# Shaping a nanobody against transcription factor Pcc1

The starting design is a 120-residue nanobody that lies along an exposed strand of transcription factor Pcc1 from Thermoprotei and reaches onto the neighboring helices and loops. All structures and binding changes here come from computation, with nothing measured at the bench.

Target sequence: MVYKVVIIVGGVSNDLLNTLYSALKPEEFIKAKGINVTINKSYDETKLIIVLEAPTISSIRAVLNSTLRLSKLVIDSIENI

Starting nanobody: QVQLVESGGGLVQPGGSLRLSCAASGFAISDAASSWVRQAPGEGFEWVSSISVGGGTADGDSAKGRFTTSRDDAKNTLYLQMSNLQPEDTGVYYCATLRRLSPTIFEISWGQGTQVTVSS

Modelled complex:
């Protein structure tokens, strides 16, 4: 019914963490039907925790691809969700 | 503990070459898709190039066949060979990796960056 993917972003300096957080945070406010994006810093503020939720496999794959592109990574394939 | 450490940056004249390294620890680089990303001071991030788990490469527009990404699985290290460098290539170069930890959990790891300065 609801598909969920978690992306953990780590290994970053504090400056890079804040830059990525600021770049990705607007995604929480752009809602499509049934799609949710939640972006938080971990408790110790060393990581970003991104939670993606969507109603179909095609929509979760689409929002995952979009989120990875916003993180400035080019991904070969995400067919195996 | 997952860690990526970039090295090989420095000052180079226009037309010069540099080879950047990204040493990975805490995971096998062969299990990750990897990218080089750069940032000029005060600018956003720009994707430079990527290498897939299977070894296929893709380049961003700025690389234009001047940069080659490669991976040495035995040394657990990612490389970026840069040639014909120009002042606009100046910036901090980061390696970043994407790994699938489970069917629904992905991990992106970034290094701390290495400075490349191209000055005439």
């Amino acid at each position: 019914m609801v598909y969920k993917v978690v992306i953990i972003v780590g290994g970053v300096s504090n400056d890079l963490l804040n830059t990525l957080y600021s770049a990705l945070k607007p995604e929480e406010f752009i809602k499509a039907k049934g799609i949710n994006v939640t972006i938080n810093k971990s408790y110790d503020e060393t990581k970003l925790i991104i939670v993606l939720e969507a109603p179909t496999i095609s929509s979760i794959r689409a929002v995952l691809n979009s989120t990875l592109r916003l993180s400035k990574l080019v991904i070969d394939s995400i067919e195996n969700i | 503990q997952v860690q990526l450490v970039e090295s090989g940056g420095g000052l180079v004249q226009p037309g010069g070459s540099l080879r950047l390294s990204c040493a990975a620890s805490g995971f096998a680089i062969s299990d990750a898709a990897s990218s080089w990303v750069r940032q000029a001071p005060g600018e956003g991030f720009e994707w430079v190039s990527s290498i897939s788990v299977g070894g296929g490469t893709a380049d961003g527009d700025s690389a234009k066949g001047r940069f080659t990404t490669s991976r040495d699985d035995a040394k657990n290290t990612l490389y970026l060979q840069m040639s014909n460098l120009q002042p606009e290539d100046t910036g901090v170069y980061y390696c970043a990796t994407l790994r699938r930890l489970s069917p629904t959990i992905f991990e992106i790891s970034w290094g701390q960056g290495t400075q490349v300065t191209v000055s005439s």

Residues are numbered sequentially along each chain, without an antibody numbering scheme. The binder's third binding loop, CDR3, pairs with the target like an extra strand: T104, F106, I108 and the framework residue W110 make backbone hydrogen bonds to target V6, I8 and G10. Binder F45, Y94 and W110 gather around L16 on a target helix. Binder V37, W47 and S52 meet target loop residues K72, V74 and D76, respectively.

Each trial makes one or more replacements in the parent, the best design up to that point.

## V to A at position 53

Relative to the parent, would V to A at position 53 be expected to raise or lower binding to the target?

Raise it, most likely. Neither valine nor alanine holds a steady contact with the target from this CDR2 position, so the contacts do not explain the gain. The design with A53 becomes the parent.

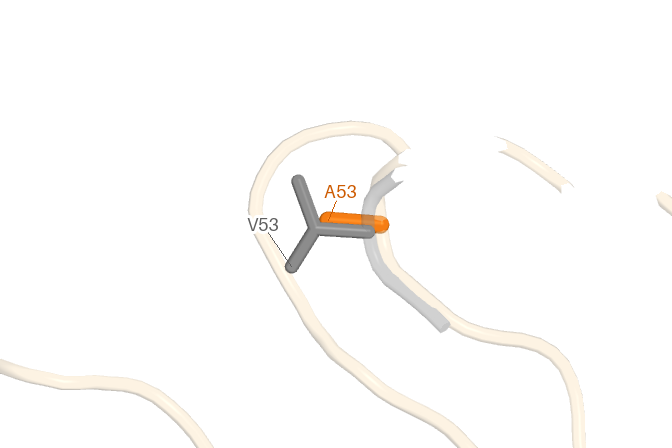
V to A at position 53, with the old side chain gray and the new one orange; target residues, blue in these close-ups, are too distant to appear here. Throughout, dashed lines are the polar contacts of just the one model drawn; a bond that most other predictions lack is treated as absent in the text.

## S to D at position 50 and R to P at position 100

Will S to D at position 50 and R to P at position 100 let the binder engage the target more strongly?

No, it is predicted to bind far less strongly, and the variant cannot be placed reliably. In the parent, S50 in CDR2 and R100 in CDR3 hydrogen-bond to the backbone of target V74 and N80. Aspartate and proline are both poor substitutes for a hydrogen-bond donor, so either could be responsible. The parent stays.

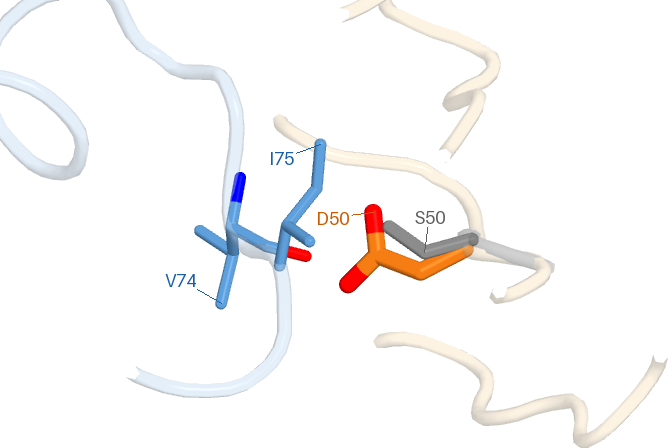
S to D at position 50, overlaid on the parent's pose near target V74 and I75.

## G to S at position 54, I to V at position 105 and I to Q at position 108

Do G to S at position 54, I to V at position 105 and I to Q at position 108 hurt or help binding?

They hurt badly in the prediction, leaving the binding mode uncertain. The parent's G54 has no lasting contact, I105 grazes target V6 and I8, and I108 rests against target I7, V9 and L73. This trial cannot apportion the loss among the three, and none is kept.

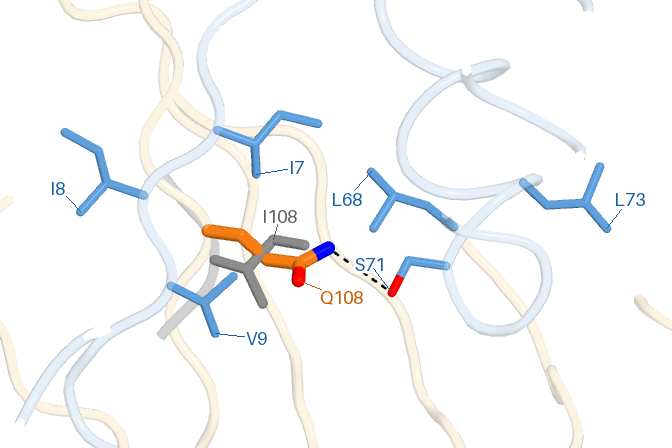
I to Q at position 108, near target I7, V9 and L73.

## S to Q at position 50, S to P at position 52 and F to Y at position 106

Would S to Q at position 50, S to P at position 52 and F to Y at position 106 be expected to raise or lower binding?

Lower it, most likely. Binder Q50 leans on target V74 but loses serine's hydrogen bond, while P52 only brushes target D76, as serine did. Y106 keeps the strand pairing but loses target I78, perhaps because its hydroxyl suits that greasy patch poorly. Binder A33 also loses target I75. The parent stands.

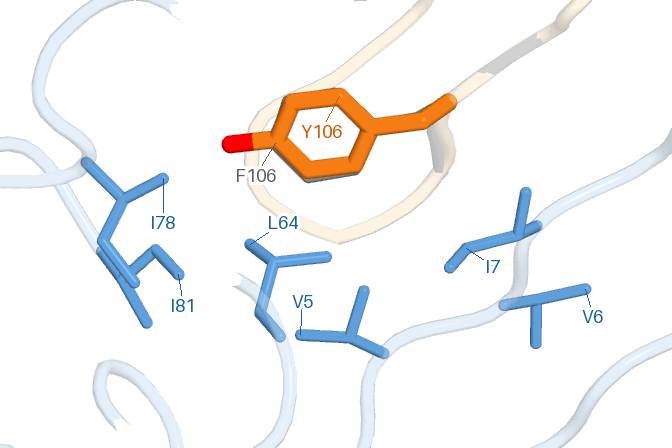
F to Y at position 106, near target V5, L64 and I78.

## A to F at position 33

Will A to F at position 33 tighten the binder's hold?

No, the predicted hold is far weaker, with no dependable placement. A33 in CDR1 sits against target I75, and a phenyl ring probably needs more room than that spot offers. Alanine stays.

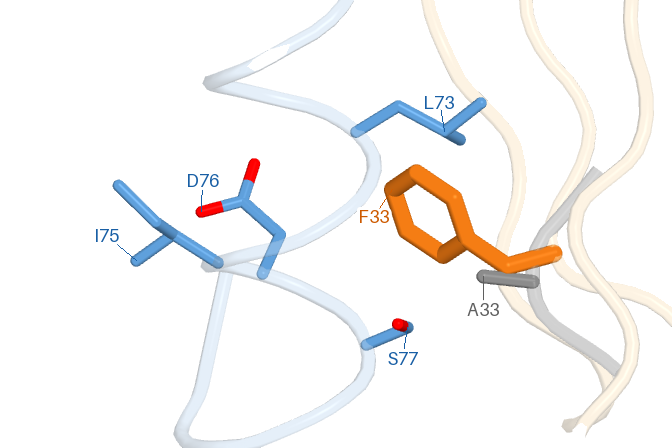
A to F at position 33, near target L73, I75 and D76.

## A to G at position 33, I to V at position 105 and F to W at position 106

Do A to G at position 33, I to V at position 105 and F to W at position 106 hurt or help?

They are predicted to hurt. Without alanine's methyl group, binder G33 scarcely reaches target I75. V105 settles against target I8, and W106 keeps phenylalanine's contacts with target V5, L64 and I78. The thinner contact at 33 may matter, though it is not tested alone. The set is dropped.

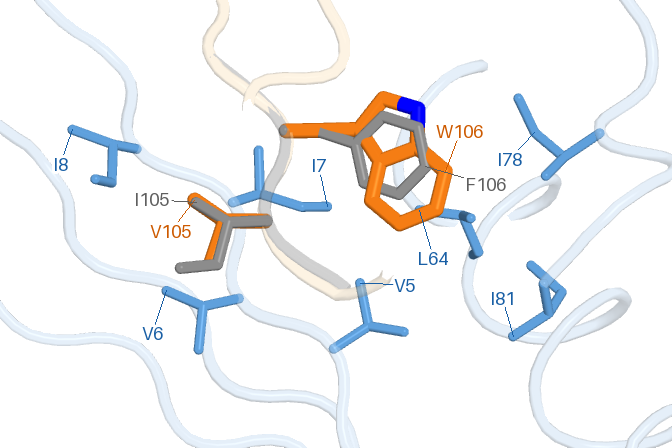
F to W at position 106 and I to V at position 105, near target V5, I8 and L64.

## T to S at position 97, T to L at position 104 and I to L at position 108

Should we expect T to S at position 97, T to L at position 104 and I to L at position 108 to raise or lower binding?

Lower it sharply, most likely, and no trustworthy complex emerges. The parent's T97 skims target L73, while T104 and I108 pair with the target strand. All three replacements remove a side chain branched next to the backbone, a shape that favors strands, which might loosen CDR3. None is adopted.

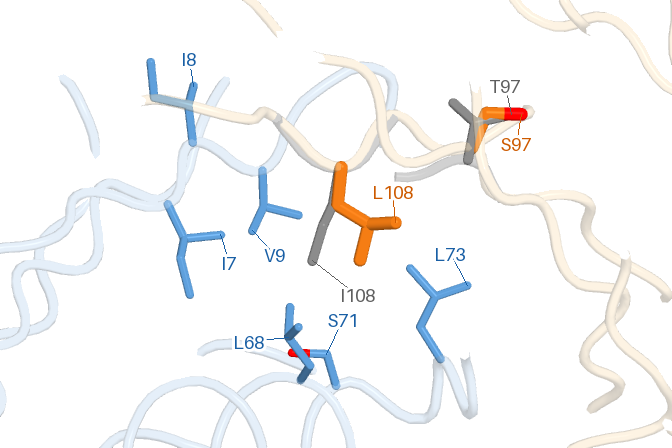
I to L at position 108 and T to S at position 97, overlaid on the parent's pose near target I7, V9 and L73.

## I to V at position 105

Will I to V at position 105, by itself, make the binder engage more strongly?

No, less strongly in the model. Binder I105 lightly touches target V6 and I8, whereas valine nestles against V6, so the contacts offer no clear reason. The replacement may have contributed to both earlier losses that include it. Isoleucine stays.

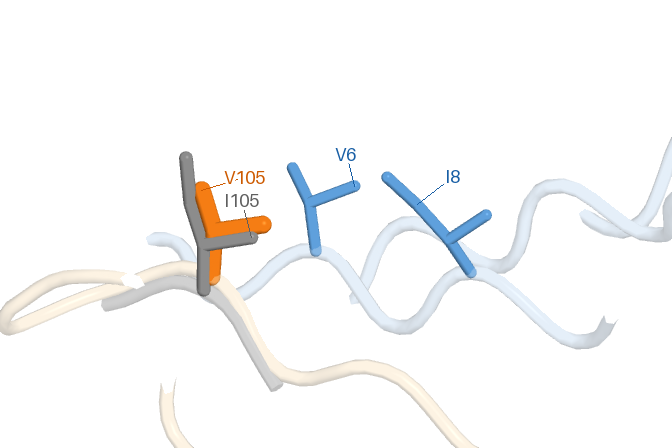
I to V at position 105, beside target V6 and I8.

## I to F at position 108

Does I to F at position 108 hurt or help binding?

It hurts greatly, by prediction, and the binder's position becomes unreliable. Binder I108 fits among target I7, V9 and L73 while its backbone bonds to I8 and G10. A rigid ring may be too bulky to fit there without prying the strands apart. The parent is unchanged.

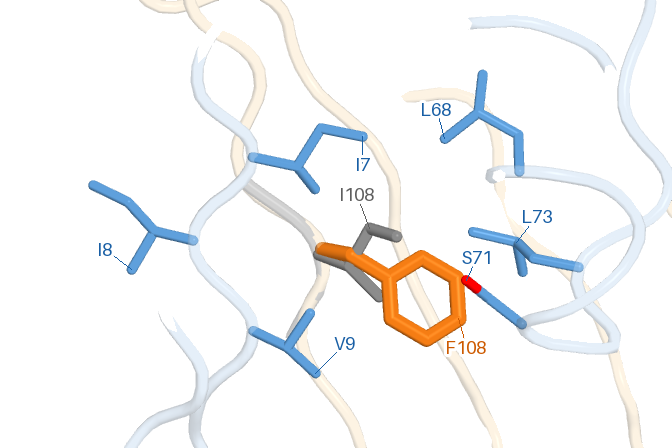
I to F at position 108, overlaid on the parent's pose near target I7, V9 and L73.

## R to Q at position 100

Would R to Q at position 100 be expected to raise or lower binding?

Lower it, most likely. Binder R100 hydrogen-bonds to the backbone of target N80, which glutamine only grazes. The shorter side chain probably lacks the reach. Arginine is retained.

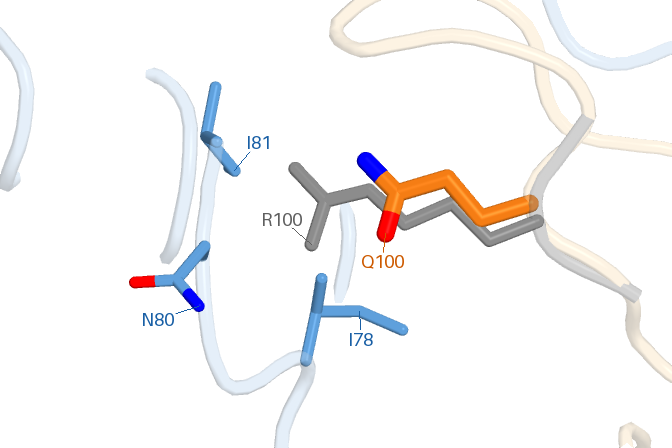
R to Q at position 100, near target I78, N80 and I81.

## S to P at position 109

Will S to P at position 109 strengthen the binder's grip?

No, the computed grip is much weaker. Both residues make only glancing contact with target G10, but binder L98 loses target I75 and binder F106 loses target I78. Proline restricts the backbone and may distort the CDR3 strand, with effects felt farther along the loop. Serine stays.

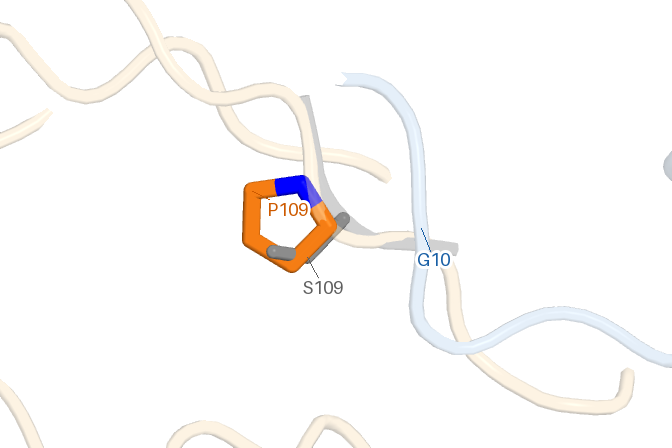
S to P at position 109, beside target G10.

## A to V at position 33, T to I at position 104 and F to W at position 106

Do A to V at position 33, T to I at position 104 and F to W at position 106 hurt or help?

They are predicted to hurt severely, with no credible docked arrangement. All three add bulk, where the parent meets target I75, V6 and the patch around V5, respectively. W106 was accommodated earlier, which casts some suspicion on V33 or I104 without settling the matter. The parent remains.

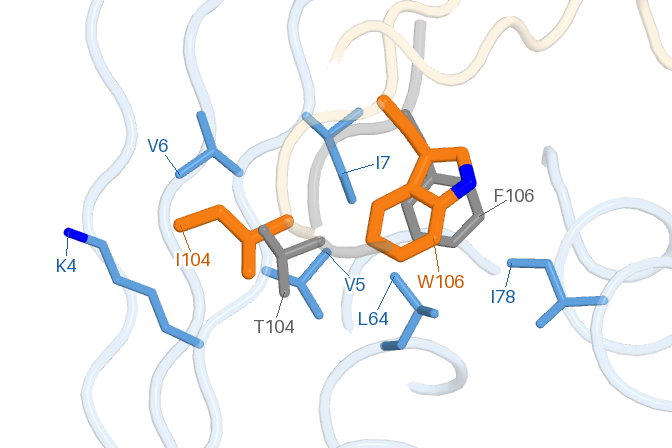
F to W at position 106 and T to I at position 104, near target K4, V5 and V6.

## G to S at position 54, T to N at position 104 and I to Q at position 108

Would G to S at position 54, T to N at position 104 and I to Q at position 108 be expected to raise or lower binding?

Raise it, most likely. Binder S54 hydrogen-bonds to target D76, which glycine did not hold. N104 keeps its pairing with target V6 and adds a bond to the backbone of K4. Q108 gives up target I7 but retains V9, L73 and the strand pairing.

The surrounding interface shifts too. Binder S35, V37 and W47 gain contacts with target S71, while binder A33, F45 and W47 lose I75, K72 and V74, respectively. S54 and Q108 fared badly alongside V105 and T104, so their value appears to depend on their neighbors. All three replacements enter the new parent.

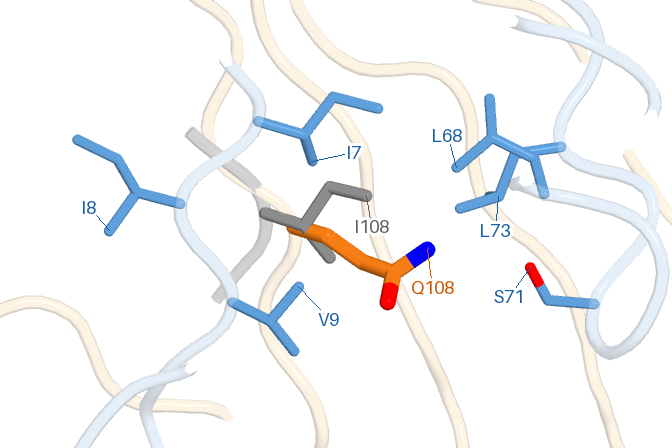
I to Q at position 108, near target V9, S71 and L73.

## I to S at position 105 and S to R at position 109

Will I to S at position 105 and S to R at position 109 let the binder engage more strongly?

No, far less strongly in the prediction, and its placement is doubtful. The parent's I105 lies against target V6, and S109 just brushes target G10. Losing a hydrophobic, strand-favoring residue could be costly, as could adding a long charged one. Neither is kept.

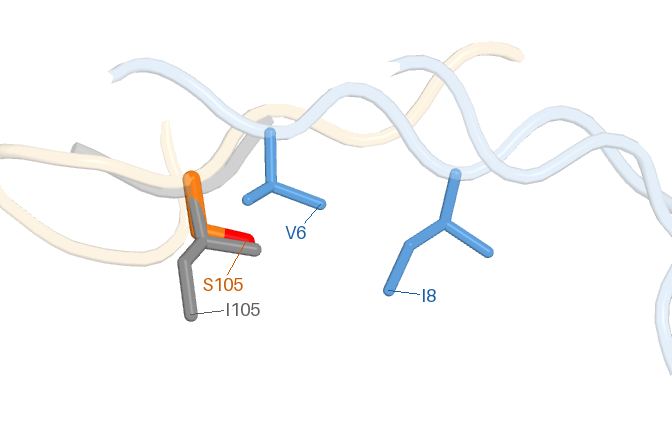
I to S at position 105, overlaid on the parent's pose near target V6 and I8.

## S to R at position 52 and P to N at position 103

Do S to R at position 52 and P to N at position 103 hurt or help?

They help, according to the model. Binder R52 keeps serine's contact with target V74 and turns a hydrogen bond to D76 into a salt bridge. N103, like proline, hardly touches target N80 and I81, and binder R100 loses a bond to the backbone of target S77. The charge pair is a plausible cause, though a more flexible CDR3 could also contribute. Both replacements carry forward.

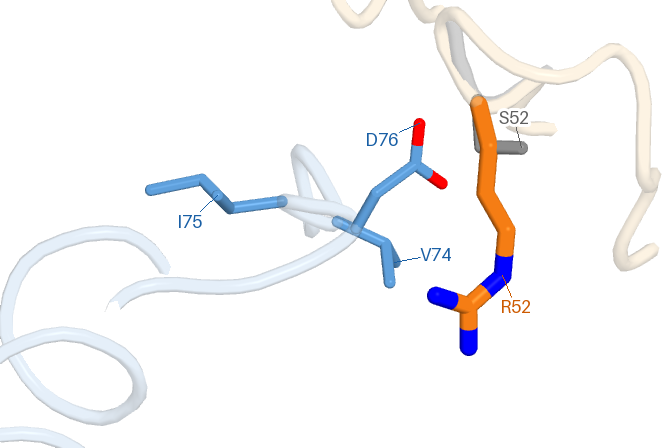
S to R at position 52, near target V74, I75 and D76.

## R to S at position 52 and Q to I at position 108

Would R to S at position 52 and Q to I at position 108, both starting residues, be expected to raise or lower binding?

Lower it greatly, most likely. Binder S52 keeps no steady contact, so the salt bridge to target D76 disappears. I108 regains target I7, binder L98 picks up I78, and binder W110 bonds to G10. However, binder S35 and V37 lose target S71, and S35 also loses L73. The gains near the strand apparently fail to offset the losses around the target loop. The parent stands.

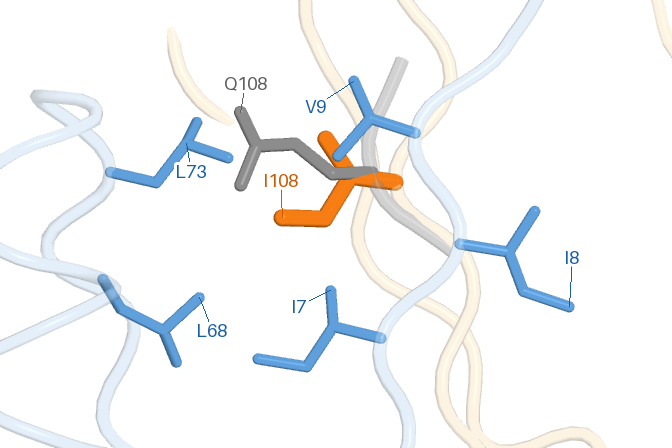
Q to I at position 108, near target I7, V9 and L73.

## S to D at position 54 and L to F at position 98

Will S to D at position 54 and L to F at position 98 give a firmer hold?

No, a much weaker one is predicted, without a reliable bound position. Binder S54 bonds to target D76, which would probably repel another aspartate. Binder L98 sits among target L68, L73 and I75, where a ring could be cramped. Either may be the cause, and both are discarded.

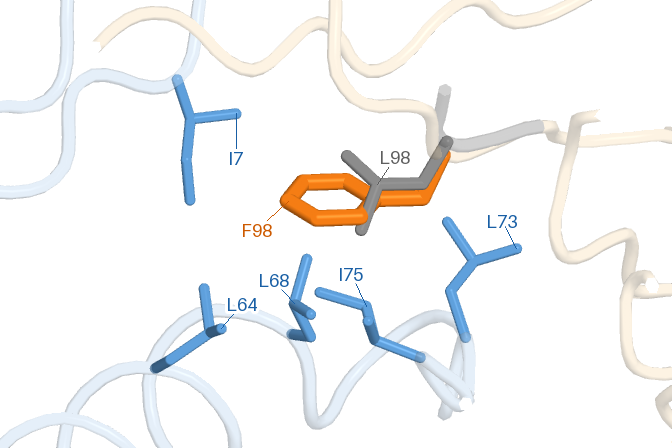
L to F at position 98, overlaid on the parent's pose near target L68, L73 and I75.

## R to M at position 52 and F to L at position 106

Do R to M at position 52 and F to L at position 106 hurt or help?

They hurt heavily in the prediction, and the complex cannot be modelled with confidence. Methionine cannot form the salt bridge from binder R52 to target D76. Leucine offers less surface than binder F106 does to target V5 and I75. The two effects cannot be separated, and the parent stays.

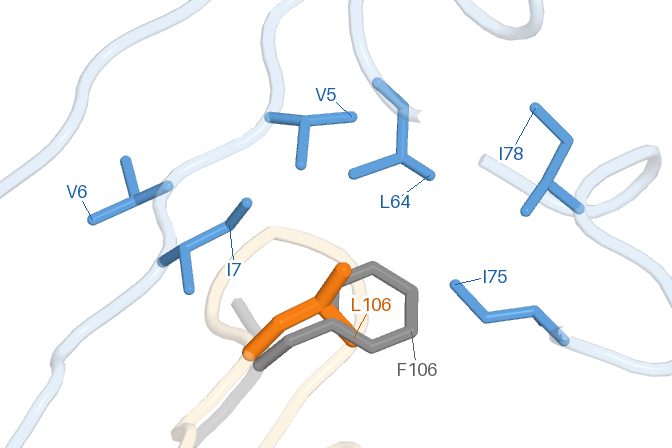
F to L at position 106, overlaid on the parent's pose near target V5, L64 and I75.

## The resulting design and what Pcc1 asks of a binder

The best design carries R52, A53, S54, N103, N104 and Q108. It is predicted to bind far better than the starting nanobody, with a confidently modelled interface.

Final nanobody: QVQLVESGGGLVQPGGSLRLSCAASGFAISDAASSWVRQAPGEGFEWVSSIRASGGTADGDSAKGRFTTSRDDAKNTLYLQMSNLQPEDTGVYYCATLRRLSNNIFEQSWGQGTQVTVSS

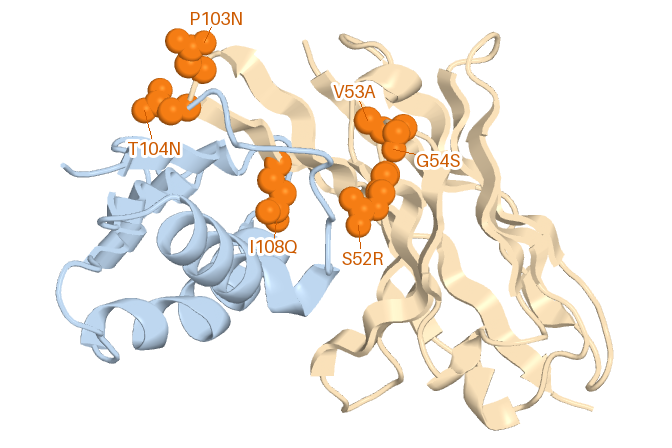
The final complex, with the target pale blue, the binder pale orange and the side chains that differ from the start as orange spheres.

The predictions favor a CDR3 that extends the target's sheet, with binder positions 104, 106 and 108 pairing with target V6, I8 and G10. The preferred strand has asparagine at 104 reaching target K4, isoleucine at 105 and phenylalanine at 106. Glutamine at 108 suits it in combination with S54 and N104.

Around the strand, the models favor hydrophobic cover: binder L98 against target L68, L73 and I75, and binder F45, Y94 and W110 around target L16. The target loop takes polar partners, with binder S35 and S50 bonding to the backbone of S71 and K72, and binder R52 and S54 holding D76.

The clearest things to avoid, each tested alone on an earlier parent, are phenylalanine at binder position 33 or 108 and proline at 109. Shortening I105 to valine or R100 to glutamine also lowers predicted binding. Combined replacements suggest, less firmly, keeping the positive charge at 52 and avoiding a negative one at 54.